Substitutions in an antibody Fv modelled against Marinomonas TonB

The Fv covers a surface of the energy transducer TonB from Marinomonas that comprises a short strand, a neighboring helix and the loop between them, with an arginine-rich segment to one side. The TonB sequence may represent a single domain. All structures and effects described here come from computation, and none has been confirmed by experiment.

Target sequence: MAHNKRYPRASRRRNEEGVVSLSFVAHADGSVSDVSITKSSGYKRLDNAVLDMIKRSVPLPVFTKGMVESELRINLPVSFKLSDYR

Starting Fv: VH: EVKLEESGGGLVQPGGSMKLSCATSGFSFNKYLMDWVRQSPEKGLEWVAEINTKKHFHATYYAESVKGRFTISRDDSKRRVYLQMNTLRAEDTGIYYCTGSERDYYALQYWGQGTLVTVSA VL: DVVMTQTPLSLPVSLGNQASISCRSSQSVYSYDGDISLHWYLQKPGQSPKLLIYKASNRFSGVPDRFSGSGSGTDFTLKISRVEAEDLGVYFCSQSMNGMHTFGSGTKLEIK

Predicted starting complex, target first:
């Protein structure tokens, strides 16, 4: 999932940084539902970049052998820091 | 012609629940973000919640004052937006507007006429 | 939260005269690809708000050219070059930069 994160170029040019907090339900087939941005980064562009990351990441490889759940609620912080990029 | 029509408002006691509905027509609903905004004499215009398009998982956003109590949803086939309001408080009293915007505008382009919600003992 | 401060709160004006309304944000409302996420709405008596100006200076469809918006950073102005009776109501500025919308308290435009 993290390898599908892309820092928007416009955000990098504008020095936009922050953490987007996301909540969603992952299903055994790798689909997602009940997606909510529980805390904005303060920049809609960064918040949307997280939604695009999730879109590129489905179907999710969330379920492992031995798990009995058919669905799982995931709370995910996604960080955008300029020090991590050029 | 663009139309947004809210319904479901009324009088409710504190701690009660209410579900608002918004019927829409005249625009490409599936491409629009949909919001609820409320208006009261005490707080003026106050954004409440937003729901994204299906392409973005109907992802939701809530004002801090309503998190955990309110749920926004949409039915793209019926072109309707809903607001489920639980654990209502006196400060939730106001006129509730259904609004829509295209992503590129980031402005609330279309507004309904509003439905009054009164939370009073 | 980004706080939007409007001045004046009440603006009496004679028909045909210019009106000017100020909006100041507590932080810059600069967002998406350099766009200014500052918008103006008009709420006429007995009606819901309607979008008037988006992205600081763009008139929404059907808005007469006597309305103009300007400004950048934290300071924004709405001007009405020749006020008509149909322009009466409450004007709200709003920002949409940070994933939520916040609104000014409004400026009531009324006839002297």
């Amino acid at each position: 999932m993290a390898h599908n994160k892309r820092y928007p170029r416009a955000s990098r040019r504008r020095n936009e940084e922050g953490v987007v907090s996301l909540s969603f339900v992952a299903h055994a087939d790798g689909s997602v539902s009940d997606v909510s941005i529980t805390k904005s980064s303060g920049y809609k562009r960064l918040d949307n970049a997280v939604l695009d990351m999730i879109k590129r990441s489905v179907p999710l490889p969330v379920f492992t052998k031995g798990m009995v759940e058919s669905e799982l609620r995931i709370n995910l912080p996604v960080s955008f820091k300029l020090s991590d990029y050029r | 012609e663009v139309k947004l029509e809210e319904s479901g408002g009324g009088l409710v006691q504190p701690g009660g629940s209410m579900k608002l509905s918004c019927a829409t027509s005249g625009f490409s609903f599936n491409k629009y973000l949909m919001d609820w905004v409320r208006q009261s004499p005490e707080k003026g215009l106050e954004w409440v919640a937003e729901i994204n398009t299906k392409k973005h998982f109907h992802a939701t956003y809530y004002a801090e004052s309503v998190k955990g109590r309110f749920t926004i949803s949409r039915d793209d086939s019926k072109r309707r937006v809903y607001l489920q309001m639980n654990t209502l408080r006196a400060e939730d009293t106001g006129i509730y507007y259904c609004t829509g915007s295209e992503r590129d505008y980031y402005a609330l382009q279309y507004w309904g006429q509003g439905t009054l919600v009164t939370v009073s003992a | 939260d980004v706080v939007m401060t409007q001045t004046p709160l009440s603006l009496p004006v004679s028909l045909g005269n210019q009106a000017s309304i100020s909006c100041r944000s507590s932080q810059s409302v600069y967002s998406y690809d350099g766009d200014i996420s500052l918008h103006w709405y008009l709420q006429k008596p007995g009606q819901s708000p309607k979008l008037l100006i988006y992205k600081a200076s763009n008139r929404f469809s059907g808005v007469p050219d006597r309305f103009s918006g300007s400004g950048s950073g934290t300071d924004f102005t709405l001007k009405i070059s020749r006020v008509e009776a149909e322009d009466l109501g409450v004007y709200f500025c709003s920002q949409s930069m940070n994933g939520m919308h916040t609104f000014g308290s409004g400026t009531k435009l009324e006839i002297k």

Numbering is sequential along each chain and follows no antibody scheme. Binder residues carry the prefix VH or VL, and unprefixed residues belong to TonB. Initially, VH CDR-H2 lies against hydrophobic residues around Val35 and Leu51, the adjoining framework pairs with the strand, and the VL loops reach Arg14, Lys44 and Arg45. Each candidate is built on and compared with the baseline, the best design up to that point.

Candidate 1. Incorporating VH F57V, VL M97L and VL G99E is predicted to reduce affinity. In the baseline, VH Phe57 of CDR-H2 rests on Val32, Val35, Ile54 and Lys55. In CDR-L3, VL Met97 forms a backbone hydrogen bond with Lys44, and VL Gly99 grazes Ser40, Lys44 and Asp47. The candidate has no reliable modelled pose. Valine may be too short, or glutamate unwelcome near Asp47, but the three effects cannot be separated.

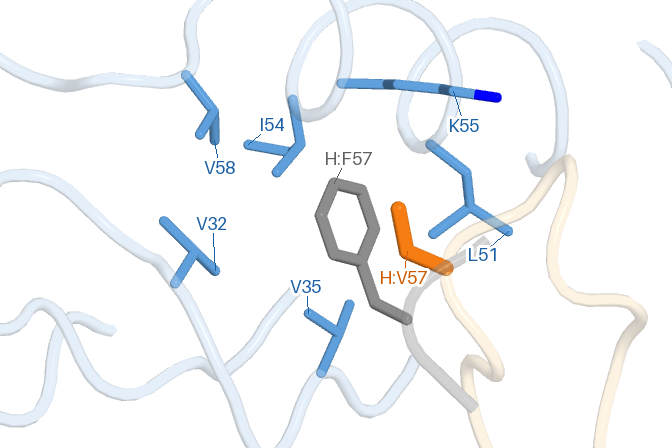
VH F57V beside Val35, Leu51 and Ile54, with the old side chain gray, the new one orange and target residues blue. Here and below, any dashes link polar atoms that lie close in one sampled model; the text follows the consensus of the predictions, so the two can differ.

Candidate 2. VH F57G makes the Fv a weaker predicted binder. Glycine removes the entire side chain that covers Val32, Val35 and Ile54, and the complex is no longer modelled with confidence. This largely hydrophobic patch probably needs a nonpolar partner.

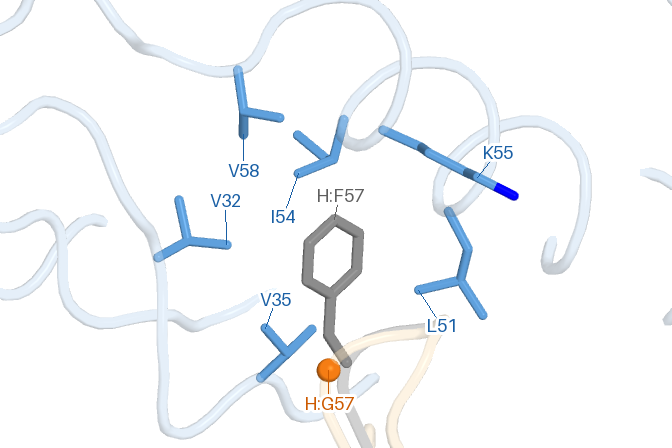
VH F57G laid onto the earlier pose, with Val32, Val35 and Ile54.

Candidate 3. The pairing of VH F57L with VL S31E is flagged for a predicted loss of affinity. Leucine keeps position 57 hydrophobic, while glutamate replaces a CDR-L1 serine whose backbone hydrogen-bonds to Arg45. No dependable pose emerges, and this candidate alone cannot show which substitution is responsible.

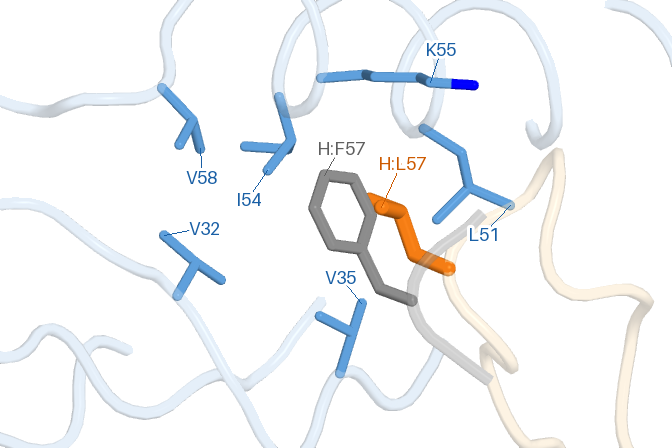
VH F57L among Val35, Leu51, Ile54 and Lys55.

Candidate 4. For VH A59L, the computed verdict is destabilizing for binding. VH Ala59 of CDR-H2 sits against Val35 and Leu51, just before the framework residues that pair with the strand. The leucine variant cannot be placed with confidence, which suggests too little room for a larger side chain.

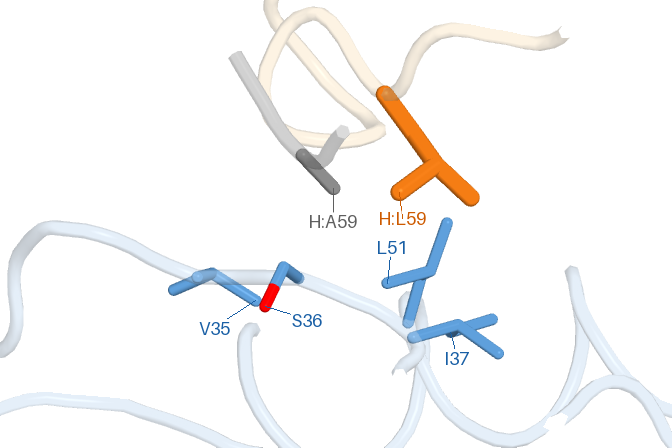
VH A59L beside Val35, Ile37 and Leu51.

Candidate 5. Incorporating VH F57L alone is predicted to boost affinity greatly, and it enters the baseline. Leucine retains Val35 and Ile54 but gives up Val32 and Lys55. Nearby, the VH Lys55 backbone gains a hydrogen bond to TonB Lys55, and VH His56 settles against Asn48. VL Tyr30 loses its packing on Arg14, and VL Met97 its bond to Lys44. Leucine may let CDR-H2 seat better than the rigid ring does. The result also implicates VL S31E in the loss seen in candidate 3, although the contacts do not explain why.

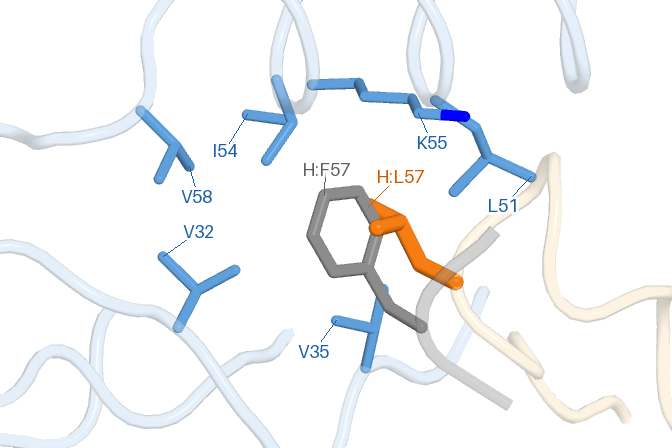
VH F57L with Val32, Val35, Ile54 and Lys55.

Candidate 6. With VH H56G, the Fv is expected to bind much more weakly. VH His56 of CDR-H2 lies across Asn48 and Leu51 on the helix and hydrogen-bonds to Asp52. Glycine can supply none of these side-chain contacts and may also loosen the loop. The resulting pose is uncertain.

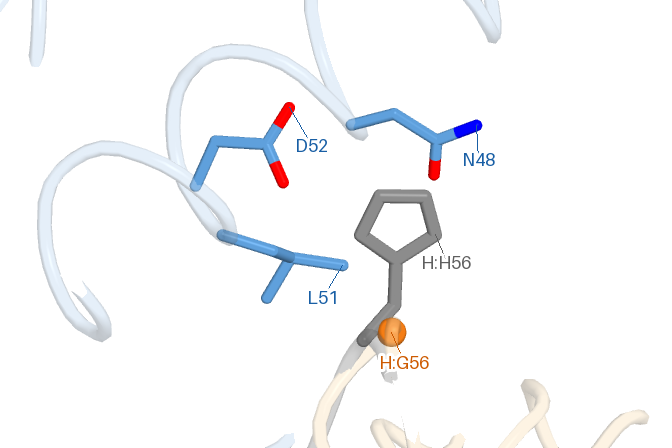
VH H56G laid onto the earlier pose, with Asn48, Leu51 and Asp52.

Candidate 7. Together, VH E50I, VH L57W and VL G34K are flagged for a large predicted loss. The first removes the CDR-H2 salt bridge to Lys44, the second adds bulk at Val35 and Ile54, and the third puts a positive charge in CDR-L1 near Arg14. Each is a plausible liability, but no trustworthy pose is available and none is tested alone.

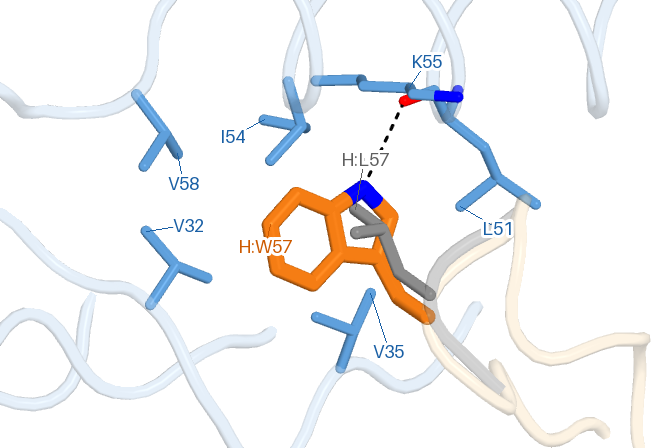
VH L57W beside Val35, Leu51 and Ile54.

Candidate 8. For VL D33E with VL G99P, the computed verdict is stabilizing, and both are carried forward. VL Asp33 of CDR-L1 has no consistent contact, and glutamate only brushes Arg14 and Arg45. Proline turns the glancing contact of VL Gly99 with Ser40 into firm packing and may stiffen CDR-L3. The gain belongs to the pair, since neither is isolated.

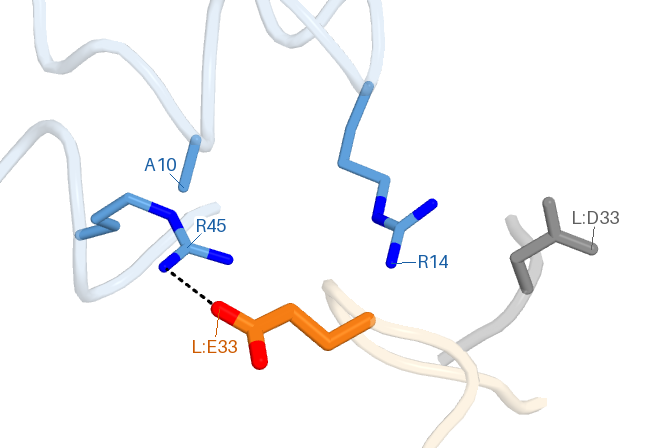
VL D33E near Arg14 and Arg45, with the old binder laid onto the new pose.

Candidate 9. Incorporating VH L33G and VL Y32F is predicted to leave affinity about the same, so the baseline stands. Glycine gives up the marginal contact between VH Leu33 of CDR-H1 and Lys44. In CDR-L1, phenylalanine lies against Arg45 as tyrosine does. Neither the leucine side chain nor the tyrosine hydroxyl appears to contribute much.

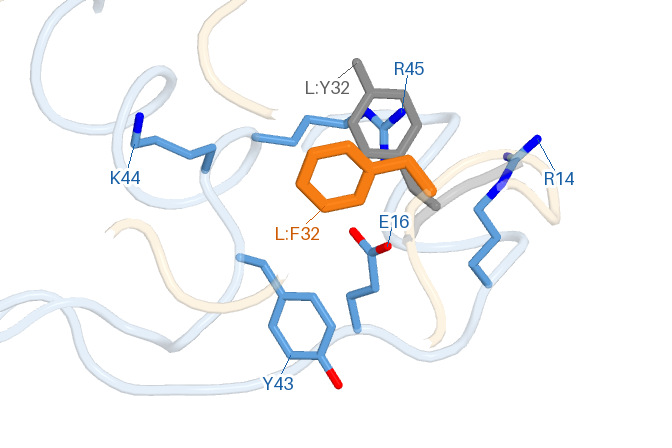
VL Y32F with Arg14, Glu16 and Arg45.

Candidate 10. VH H56R with VL Y32F makes the Fv bind much as before in the prediction, and neither is kept. Arginine preserves the packing on Asn48 and Leu51, hydrogen-bonds to Asn48 and forms a salt bridge with Asp52. In CDR-H3, VH Asp104 gains contacts with Lys44 and Asn48, and VH Tyr105 bonds to the Lys44 backbone. VL Phe32, however, now only skims Arg45. Arginine seems a workable replacement for histidine, but the added contacts bring no net benefit.

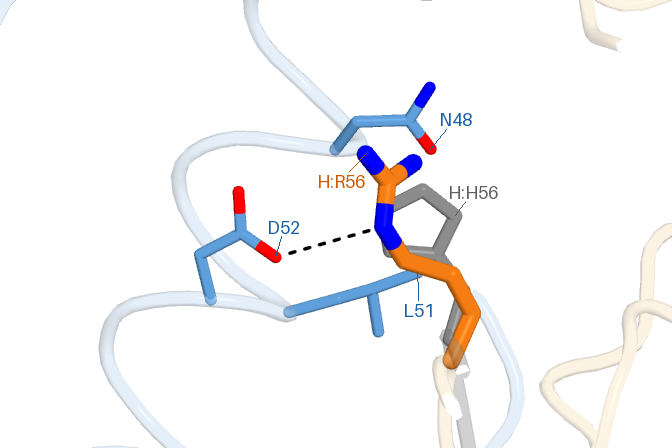
VH H56R with Asn48, Leu51 and Asp52.

Candidate 11. The combination of VH L57N and VL Y32M is flagged for a large predicted loss. Asparagine is close to leucine in size but presents a polar amide to Val35 and Ile54, while methionine replaces the ring that rests on Arg45. The pose is unreliable. A polar group on the hydrophobic patch is a likely cause, though methionine may contribute.

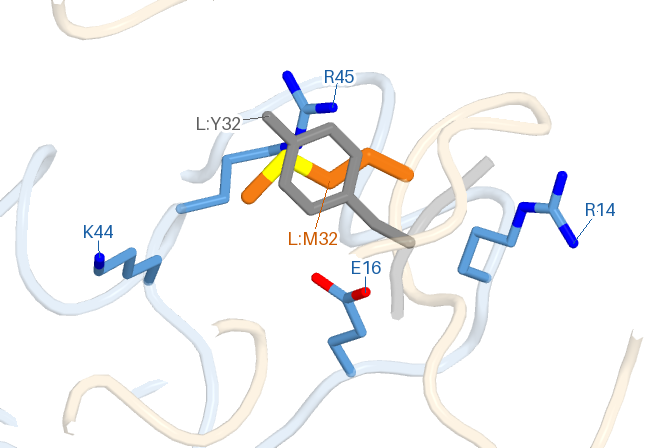
VL Y32M near Arg14, Glu16 and Arg45.

Candidate 12. For VL Y32S, VL E33D and VL N98H, the computed verdict is stabilizing, and all three enter the baseline. VL Ser32 trades the packing on Arg45 for contact with Arg14 and Glu16, hydrogen-bonding to the latter. The restored VL Asp33 now lies against Arg14 and forms salt bridges with both Arg14 and Arg45, perhaps using room vacated by the tyrosine. In CDR-L3, where VL Asn98 only grazes Gly42, histidine covers Gly42, Tyr43 and Lys44 and hydrogen-bonds to Asp47. VH Leu57 also gains contact with Leu51. The individual contributions are not resolved here.

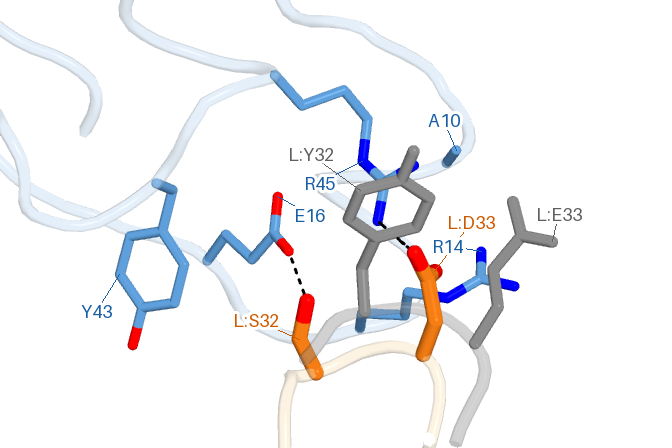
VL Y32S and VL E33D with Arg14, Glu16 and Arg45.

Candidate 13. Incorporating VH L33D, VL S32L and VL D33Y is predicted to reduce affinity sharply. VH Asp33 gains a salt bridge with Lys44, but VL Leu32 loses Glu16 and scarcely reaches Arg14. VL Tyr33 lies against Arg13 and Arg14 and bonds to the Arg13 backbone, at the cost of both arginine salt bridges. VL His98 also loses Tyr43 and Asp47. The disrupted polar network of VL probably outweighs the new contacts.

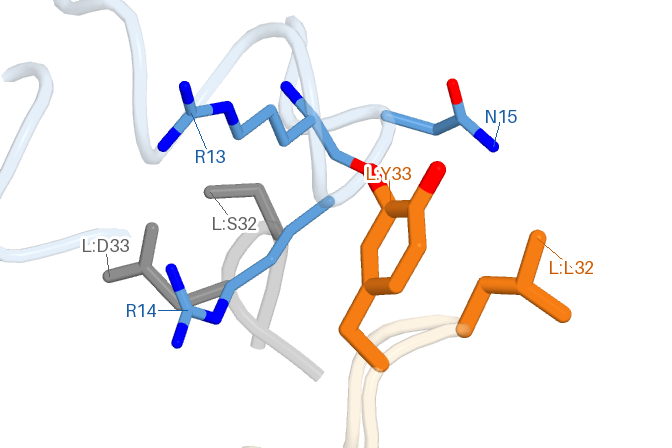
VL D33Y and VL S32L near Arg13 and Arg14, with the old binder laid onto the new pose.

Candidate 14. VH N52S, VH L57R and VL S32P make the Fv a far weaker predicted binder. Serine shortens the CDR-H2 side chain that hydrogen-bonds to Asn48, arginine brings charge to Val35, Leu51 and Ile54, and proline removes the hydroxyl beside Glu16. No convincing pose is obtained, and any of the three could be responsible.

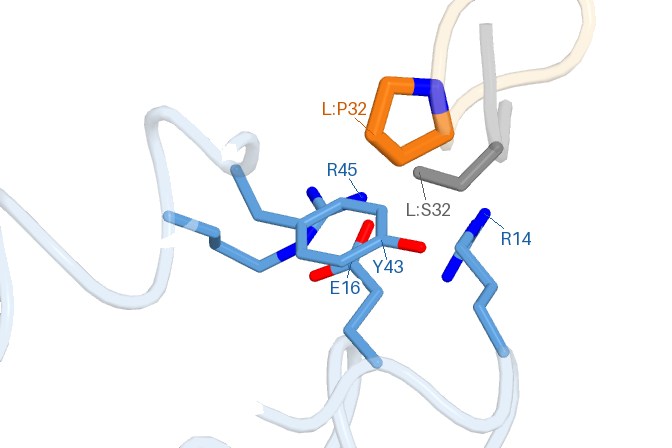
VL S32P laid onto the earlier pose, with Arg14, Glu16 and Arg45.

Candidate 15. VL D33S is flagged for a predicted loss of affinity. Serine loses both salt bridges and makes only faint contact with Arg14 and Arg45. Packing also lapses between VH Leu57 and Leu51, VL Ser32 and Glu16, and VL His98 and Tyr43. This single substitution suggests that, in this baseline, the carboxylate helps hold the wider interface in place.

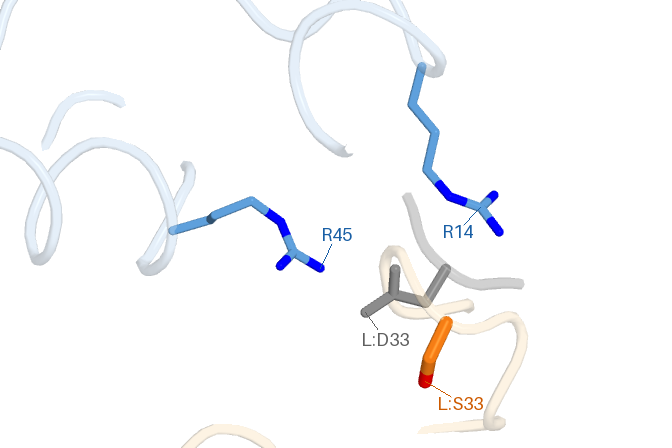
VL D33S with Arg14 and Arg45.

The best design is candidate 12, which carries VH F57L and VL Y32S, N98H and G99P relative to the start. Its interface is modelled with confidence, and it is predicted to bind far better than the starting Fv.

Final Fv: VH: EVKLEESGGGLVQPGGSMKLSCATSGFSFNKYLMDWVRQSPEKGLEWVAEINTKKHLHATYYAESVKGRFTISRDDSKRRVYLQMNTLRAEDTGIYYCTGSERDYYALQYWGQGTLVTVSA VL: DVVMTQTPLSLPVSLGNQASISCRSSQSVYSSDGDISLHWYLQKPGQSPKLLIYKASNRFSGVPDRFSGSGSGTDFTLKISRVEAEDLGVYFCSQSMHPMHTFGSGTKLEIK

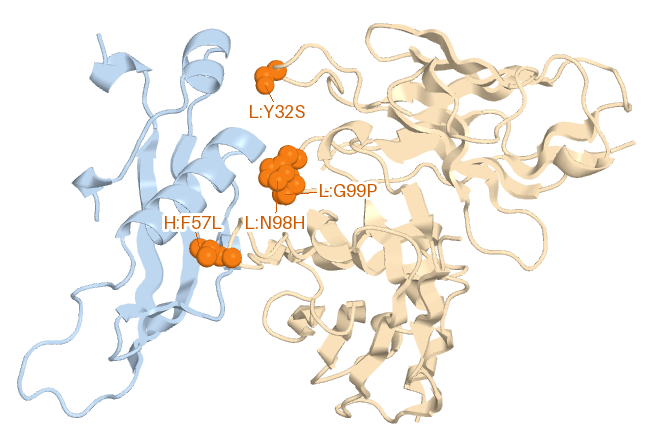
The final complex, with TonB pale blue, the Fv pale orange and side chains that differ from the start as orange spheres.

On the VH side, the predictions favor a medium-sized aliphatic residue, leucine, at position 57 against Val35, Leu51 and Ile54, with a small alanine at 59. Position 56 suits histidine, or apparently arginine, which can lie along the helix and offer hydrogen bonds. VH Asn52 bonds to Asn48, and framework residues VH Thr60, Tyr61 and Lys67 secure the strand and Asp47, although none of these four is tested alone.

On the VL side, the predictions favor aspartate at 33 between Arg14 and Arg45, accompanied by a small polar serine at 32 facing Glu16. Histidine at 98 and proline at 99 cover the stretch from Ser40 to Asp47, with support only from combined substitutions.

The predictions disfavor glycine at VH 56 or 57, leucine at VH 59, loss of the charge at VL 33 and, by inference, glutamate at VL 31. Polar, charged or very bulky residues at VH 57 appear only in combinations, all of which fare poorly. An added salt bridge does not by itself guarantee a predicted gain on this surface.